Client: A phenylalanine sits near the very beginning of my target, a DUF1878 domain-containing protein from Eubacteriales, and my 91-residue minibinder is designed to gather around it.

The target, possibly one domain of the protein: MSFKELTKYRMQLLKVLSEKEFSLDFHIFAMEAVQDAQYISEEDAENVAKLIVDCANAGDGEDEIIEKARFKVDYEKYVFGVKKALYGLGVEDGRVENLMSLYKEDLMNAFNHGWSAECVAENMNDDY

The starting binder: DESERALRELADEFFRIMKKLIKGIRTGSIEEIEKEIDRITSQFEEELDEVRKKSGQSDEDHQEFEDDFDEFFDGLTKIYEQQEERRKRRR

Folding the sequences together gives this model.
Amino acid sequence: MSFKELTKYRMQLLKVLSEKEFSLDFHIFAMEAVQDAQYISEEDAENVAKLIVDCANAGDGEDEIIEKARFKVDYEKYVFGVKKALYGLGVEDGRVENLMSLYKEDLMNAFNHGWSAECVAENMNDDY
Amino acid sequence: DESERALRELADEFFRIMKKLIKGIRTGSIEEIEKEIDRITSQFEEELDEVRKKSGQSDEDHQEFEDDFDEFFDGLTKIYEQQEERRKRRR
């Protein structure tokens, strides 16, 4: 993987946002949101950067983009937390991915209702 | 491998510096920012050369780095000018 491939999504983000009249605080927010997602995975960082770019191109304002990007980052952290909890229960990789797929809608619902990742993982593992 | 890990670490450092420079727009002059960019560019070219020697990567990677830095500088300059226009409107 080249240096350009590793930097691509942040450079695209900077370019698109610099063509708009966003505040300096918003530029800082955007960089920090992508970095937060990177701690989860490079794919999540790319997806957050794409979300911000798409919202900016659609004409969304700063507050709308912040709300959507923060929600996406928080949810991906939650999903990652559920996976970690499943590994902590001794669940193997194949089963973890299967359970995460089976409970996709339930995960969003549990997130919105404030269930802990550990509680959700225990329920998922116990159902089978 | 060691080469891919070294490139990832270099990219992470580049992004940390990008964020620091964007934050610096709040208080710094364009001249100060340009001097810091020149220093960092020289340092990164040296570090990228070391990684390239170890990995056997082509000269294309070096050109891609220069293109990425030029693109970053252009974006940073646009952000700086926008903030200067806002300061003038508030006077």
């Amino acid at each position: 993987m080249s240096f350009k491939e590793l930097t691509k999504y942040r450079m695209q983000l900077l370019k698109v946002l610099s063509e708009k009249e966003f505040s300096l605080d918003f530029h800082i927010f955007a960089m920090e949101a992508v970095q937060d997602a990177q701690y989860i995975s490079e794919e999540d960082a790319e997806n957050v950067a794409k979300l911000i770019v798409d919202c900016a191109n659609a004409g969304d304002g700063e507050d709308e983009i912040i709300e959507k990007a923060r929600f996406k980052v928080d949810y991906e952290k939650y999903v990652f937390g559920v996976k970690k909890a499943l590994y902590g229960l001794g669940v193997e990789d194949g089963r973890v991915e299967n359970l995460m797929s089976l409970y996709k809608e339930d995960l969003m619902n549990a997130f919105n209702h404030g269930w802990s990742a550990e509680c959700v993982a225990e329920n998922m593992n116990d159902d089978y | 491998d060691e080469s891919e890990r070294a490139l990832r670490e270099l990219a992470d450092e580049f992004f940390r510096i990008m964020k620091k420079l964007i934050k610096g727009i709040r208080t710094g002059s364009i001249e100060e920012i340009e001097k810091e960019i020149d220093r960092i560019t020289s340092q990164f070219e040296e570090e990228l050369d070391e990684v390239r020697k170890k990995s056997g990567q082509s000269d294309e990677d070096h050109q891609e780095f220069e293109d990425d830095f030029d693109e970053f500088f252009d974006g940073l300059t646009k952000i700086y000018e926008q903030q200067e226009e806002r300061r003038k409107r508030r006077r």

What does the site look like?

Consultant: That phenylalanine, F3, lies at one end of a helical surface with a greasy stretch of M11, L14, M31 and L24, bordered by polar residues such as K4, E32, Q35 and Q38. The binder covers it with helices 1 and 3. Every structure and binding effect here comes from computation rather than experiment.

Client: Would trading the starting binder for the D12N, I79V mutant improve our hit?

Consultant: Yes, a predicted improvement. On helix 1, N12 keeps the aspartate's hydrogen bond to target Q38 and also rests against it. On helix 3, the smaller V79 exchanges target S18 for L24 while staying on H27. Neither swap can take sole credit, and both go into the running best.

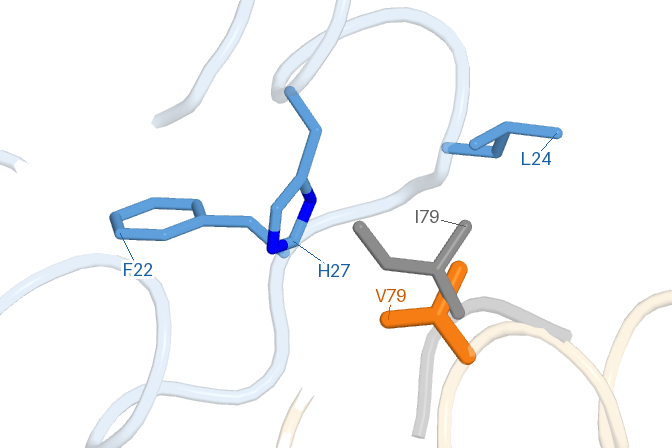
I79V near target F22, L24 and H27, with the old binder laid onto the new pose, the old side chain gray, the new one orange and target residues blue. Here and below, any dashes link polar atoms that lie close in one sampled model; the description keeps to bonds found in a majority of the models.

Client: Weaker or stronger: the binder with F15W and F72L?

Consultant: Stronger, the prediction says, so both stay. On helix 1, W15 retains target R10, L14 and M31, leaves T7 and M11, and reaches L13, V34, Q35 and Q38. It also hydrogen-bonds to the target's M31 backbone, which phenylalanine cannot do. On helix 3, L72 adds target M11 to its L14 contact. The broad indole is a plausible contributor, though it isn't tested alone.

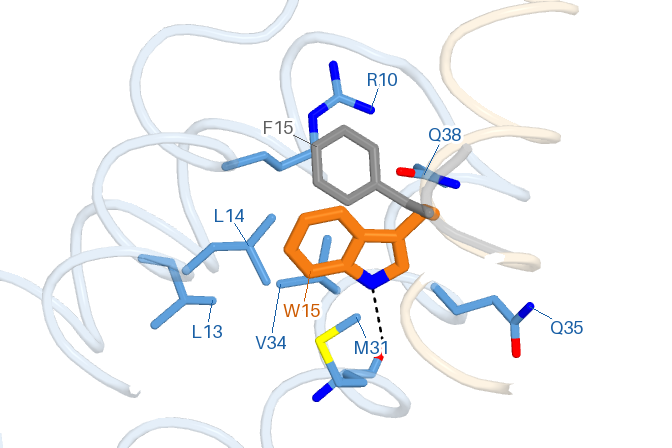
F15W among target R10, L13, L14, M31, V34, Q35 and Q38.

Client: Would it bind better or worse after L7Y and Q83I?

Consultant: Far worse, by prediction. Y7 on helix 1 adds target S2 to its F3 contact, and I83 on helix 3 adds target H27 to L24. But binder F14 loses target F3, and binder R86 loses target S23. The tyrosine may crowd the neighborhood of F3, though either swap could be responsible.

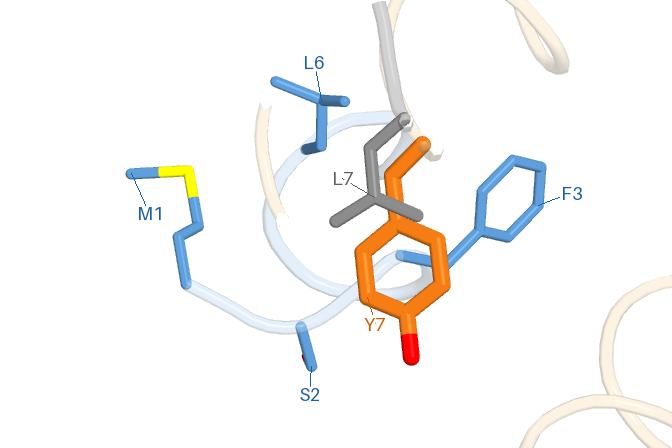
L7Y beside target M1, S2, F3 and L6.

Client: Do F14Y, V79Y and Q82R make this a better binder?

Consultant: No, a far worse one in the model, which cannot place it reliably on the target. Before, binder F14 lies against target F3, M11 and L14, V79 against S18 and H27, and Q82 bonds to the S18 backbone. All three side chains grow, so crowding is conceivable, but there are no trustworthy new contacts to check.

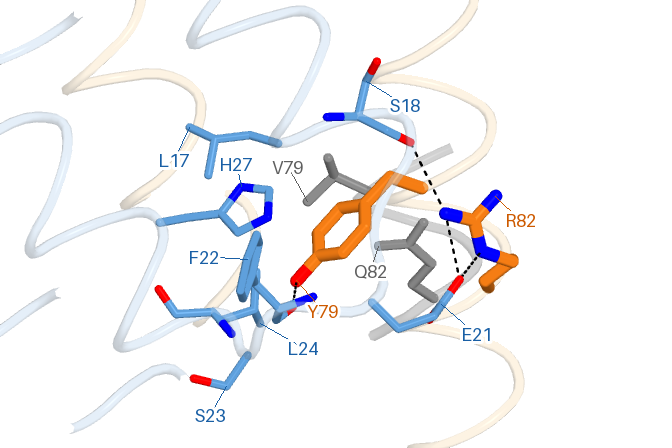
V79Y and Q82R near target L17, S18, E21, F22, S23, L24 and H27.

Client: Would replacing the running best with the I22L mutant help?

Consultant: No, a large predicted setback. On helix 1, I22 touches target H27, and leucine adds L24 and M31. Meanwhile binder F14 loses target F3, M11 and L14. I infer that the different branching changes how the helix sits, gaining local contact at the expense of the hydrophobic center.

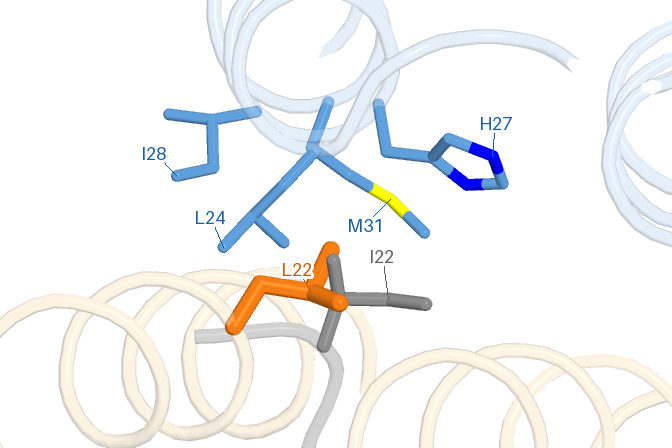
I22L among target L24, H27, I28 and M31.

Client: Weaker or stronger with F44I and Q57I?

Consultant: Weaker, as modelled. Binder F44 on helix 2 leans on target F3, and Q57 in a loop touches target S2. Neither isoleucine holds a lasting contact, and binder L48 loses F3 too. The pair seems to loosen the enclosure around the start of the target chain.

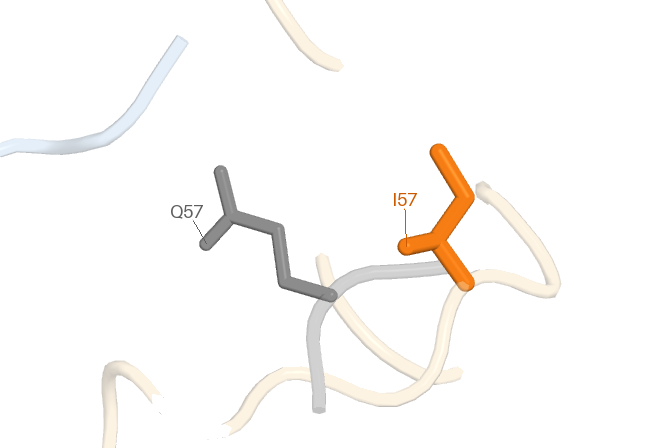
Q57I with the old binder laid onto the new pose and no target residue near enough to draw.

Client: Better or worse after Q83L alone?

Consultant: Worse, the prediction suggests. Like isoleucine earlier, leucine adds target H27 to the glutamine's L24 contact. Yet farther along the interface, binder L10 and F14 lose target F3, and F14 loses M11. Extra grease at this edge apparently fails to pay for disturbed packing elsewhere.

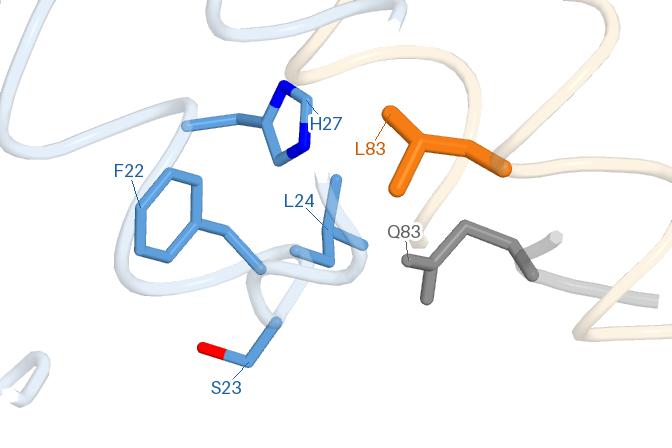
Q83L near target F22, S23, L24 and H27.

Client: Do I22E, E64D and R86K make a better binder?

Consultant: No, it is predicted to be far worse, with no dependable bound arrangement. In the running best, I22 touches target H27, E64 forms a salt bridge with target K4, and R86 bonds to the target's E21 backbone. Placing a charge near hydrophobic residues could hurt, as could shortening the two polar side chains. I can't separate these.

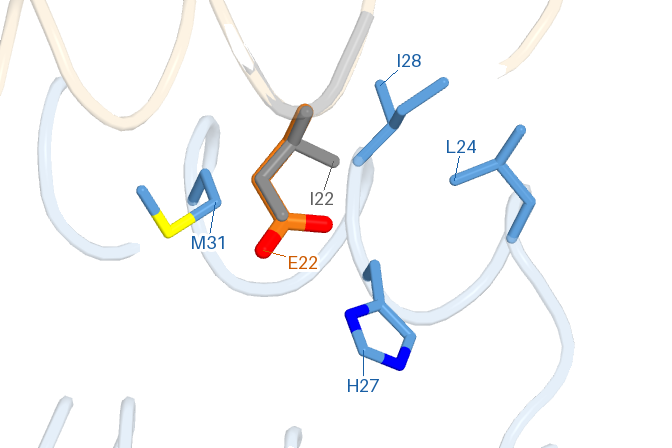
I22E among target L24, H27, I28 and M31.

Client: Would moving to the F14Y, R86Q mutant improve our hit?

Consultant: No, a large computed setback, and again the binder's position is unresolved. Position 14 brings a hydroxyl to the greasy patch of target F3, M11 and L14. Position 86 gives up the arginine that reaches target E21 and S23. F14Y is shared with an earlier poor mutant, which raises suspicion without isolating it.

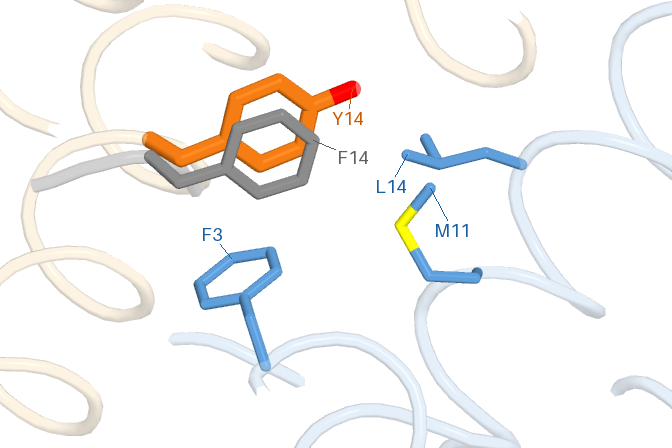
F14Y beside target F3, M11 and L14.

Client: Weaker or stronger with M18F, L72A and R91Q?

Consultant: Predicted stronger, and all three join the running best. F18 on helix 1 keeps the methionine's contact with target L14. A72 only grazes L14 and lets go of target M11, while position 91 stays off the target. Binder F14, F44 and L48 actually lose target F3, so the contacts don't explain the gain. Perhaps the small alanine makes room for the rigid ring.

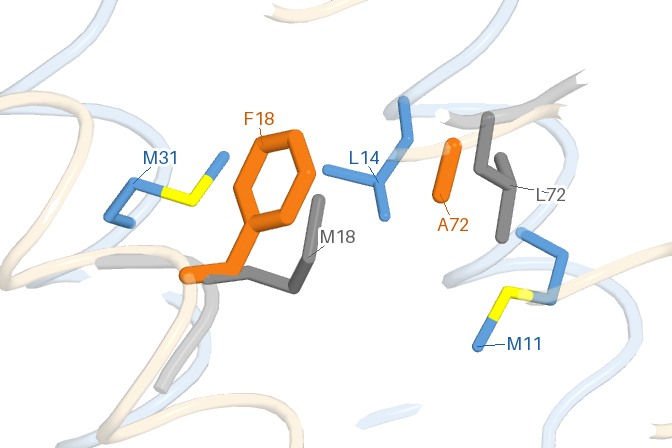
M18F and L72A around target M11, L14 and M31.

Client: Would it bind better or worse after R87L?

Consultant: Worse, in the model. Neither residue at this helix 3 position has a persistent target contact, but binder Q83 loses hydrogen bonds to the backbone of target F22 and L24. The effect looks indirect, and leucine is generally less suited than arginine to facing solvent.

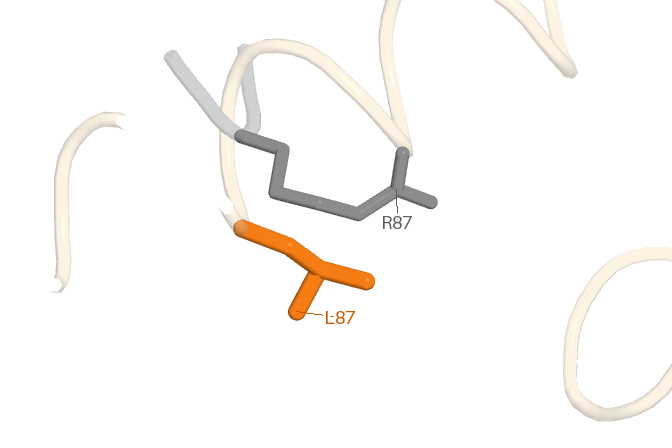
R87L, with no target residue close enough to draw.

Client: Does F14W make this a better binder?

Consultant: No, a worse one by prediction. Tryptophan keeps target M11 and L14 and adds F3, T7 and R10, yet binder Q83 again loses its backbone bonds to target F22 and L24. The larger ring may nudge the far end of the binder out of place.

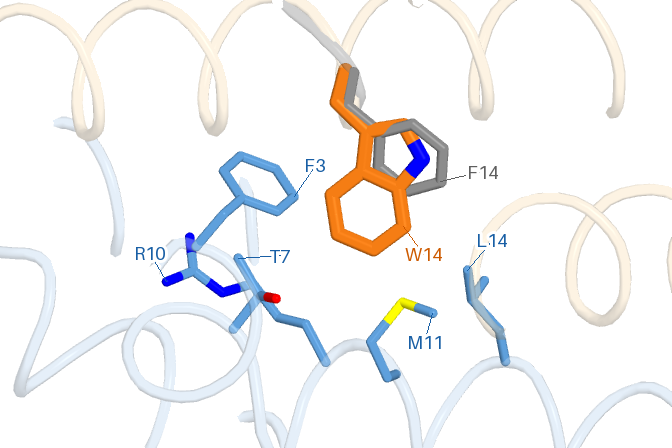
F14W among target F3, T7, R10, M11 and L14.

Client: Would exchanging the running best for the R16Q mutant help?

Consultant: Yes, a predicted improvement, so it carries forward. Both residues merely brush target Q35, and the changes lie elsewhere on helix 1. Binder F14 gains target T7, F18 gains M31, and the A11 backbone bonds to Q38, while N12 and W15 let go of Q38. Removing the charge may let the helix settle differently, but the direct contact explains little.

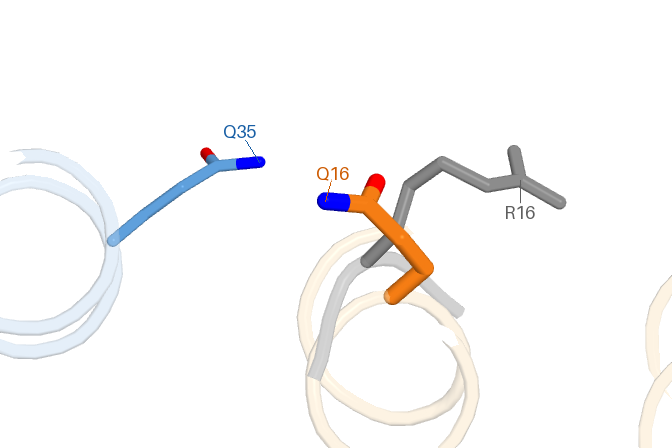
R16Q beside target Q35.

Client: Weaker or stronger with F18P?

Consultant: Much weaker, as computed. Proline still touches target L14 and M31, as phenylalanine does, so the contacts don't account for it. Proline lacks the backbone NH a helix needs, and probably strains helix 1 at the heart of the interface.

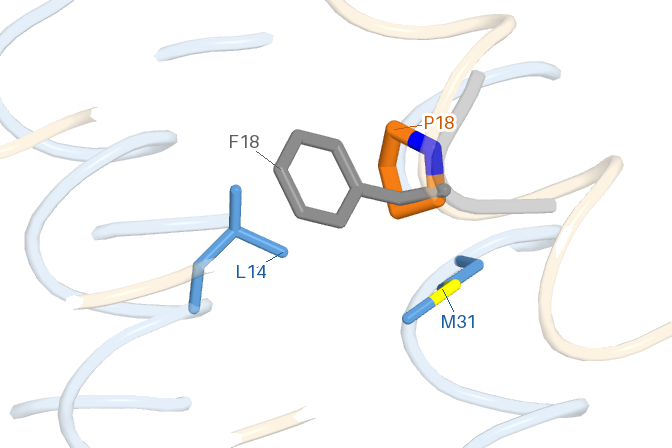
F18P beside target L14 and M31.

Client: Better or worse after F18L and D68I?

Consultant: Predicted worse, and the binder shifts on the target. L18 loses target L14 and scarcely reaches M31. On helix 3, I68 keeps target M11 but forfeits the aspartate's salt bridge with K15. Either the lost ring or the lost charge could matter.

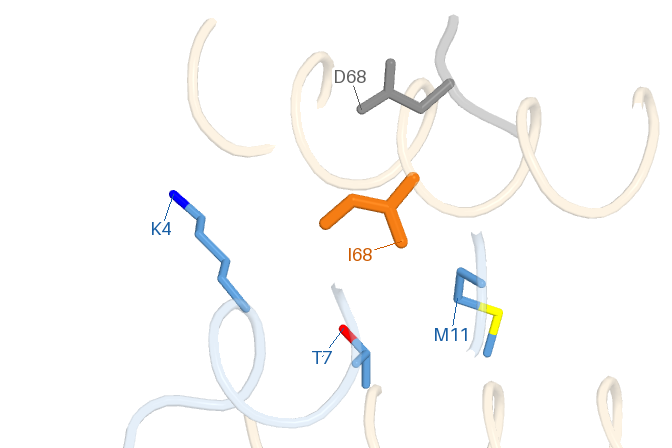
D68I near target K4, T7 and M11, with the old binder laid onto the new pose.

Client: Do K19Y and Q83W make a better binder?

Consultant: No, the model expects a worse one. Y19 lies against target M31 and E32, but without the lysine's salt bridge to E32 or hydrogen bond to Q35. W83 spreads from target L24 onto S23 and H27, while binder Y80 loses L24. Aromatic bulk seems a poor trade for the polar links.

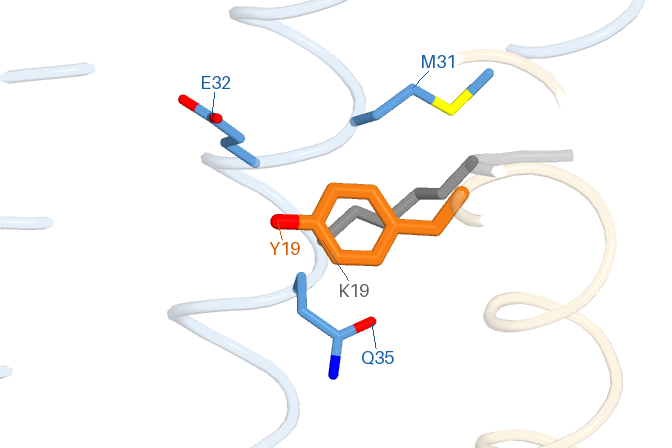
K19Y near target M31, E32 and Q35.

Client: Would switching to the F14Y, E64S mutant improve our hit?

Consultant: No, a large predicted setback. Y14 keeps target F3, T7, M11 and L14 and even bonds to the M11 backbone. S64 reduces the salt bridge with target K4 to a hydrogen bond, and binder D61 loses its bond to target S2. Every mutant containing F14Y fares far worse, suggesting that the hydroxyl is costly to bury, though it always comes with other swaps.

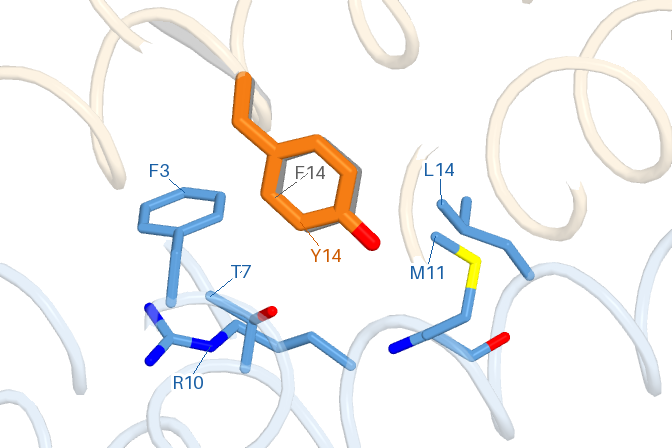
F14Y among target F3, T7, R10, M11 and L14.

Client: Weaker or stronger with F65Y?

Consultant: Far weaker, by prediction. On helix 3, F65 contacts target F3, K4 and M11. Tyrosine keeps F3, bonds to its backbone and gains S2, but leaves K4 and M11. Binder F14 also loses target T7. The hydroxyl appears to draw the ring away from its hydrophobic seat.

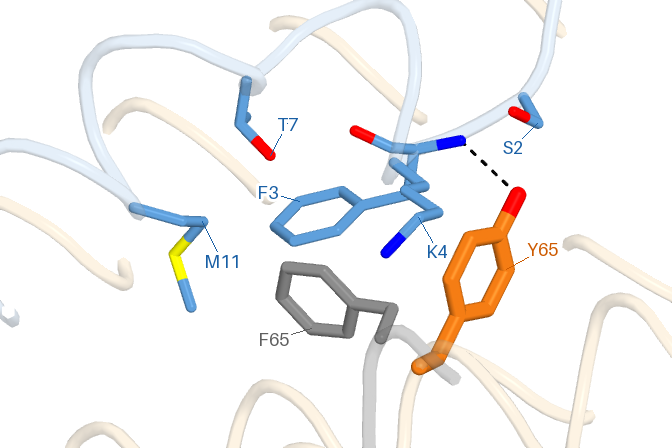
F65Y among target S2, F3, K4, T7 and M11.

Client: Which design comes out best overall?

Consultant: The one carrying D12N, F15W, R16Q, M18F, F72A, I79V and R91Q. It is predicted to bind far better than the start, with a confidently modelled interface.

Its sequence: DESERALRELANEFWQIFKKLIKGIRTGSIEEIEKEIDRITSQFEEELDEVRKKSGQSDEDHQEFEDDFDEAFDGLTKVYEQQEERRKRRQ

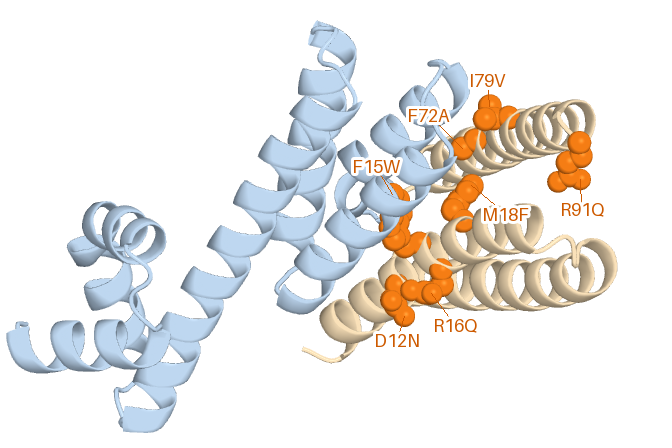
The whole final complex, with the target pale blue, the binder pale orange and side chains that differ from the start as orange spheres.

Client: So what does this target want from a binder?

Consultant: The predictions favor an aromatic center on target M11, L14 and M31: phenylalanine at binder positions 14, 18 and 65, and tryptophan at 15, with a small residue at 72 accompanying F18. They favor enclosing target F3 with hydrophobic side chains, including binder L7, F44 and L48, and keeping isoleucine at 22 against target L24, H27 and I28.

Around the rim, the favored design pairs charges: binder K19 and K23 with target E32, R26 with D25, E64 with K4, and D68 with K15. Some of these are never changed, and the rest only alongside other swaps. Glutamine is preferred at binder positions 16 and 83.

The predictions disfavor tyrosine at 65 and probably at 14, tryptophan at 14, proline at 18, leucine at 22, and greasy replacements at 83 or 87. Extra contacts at a swapped residue often accompany weaker predicted binding, so judge each swap by what the whole interface keeps.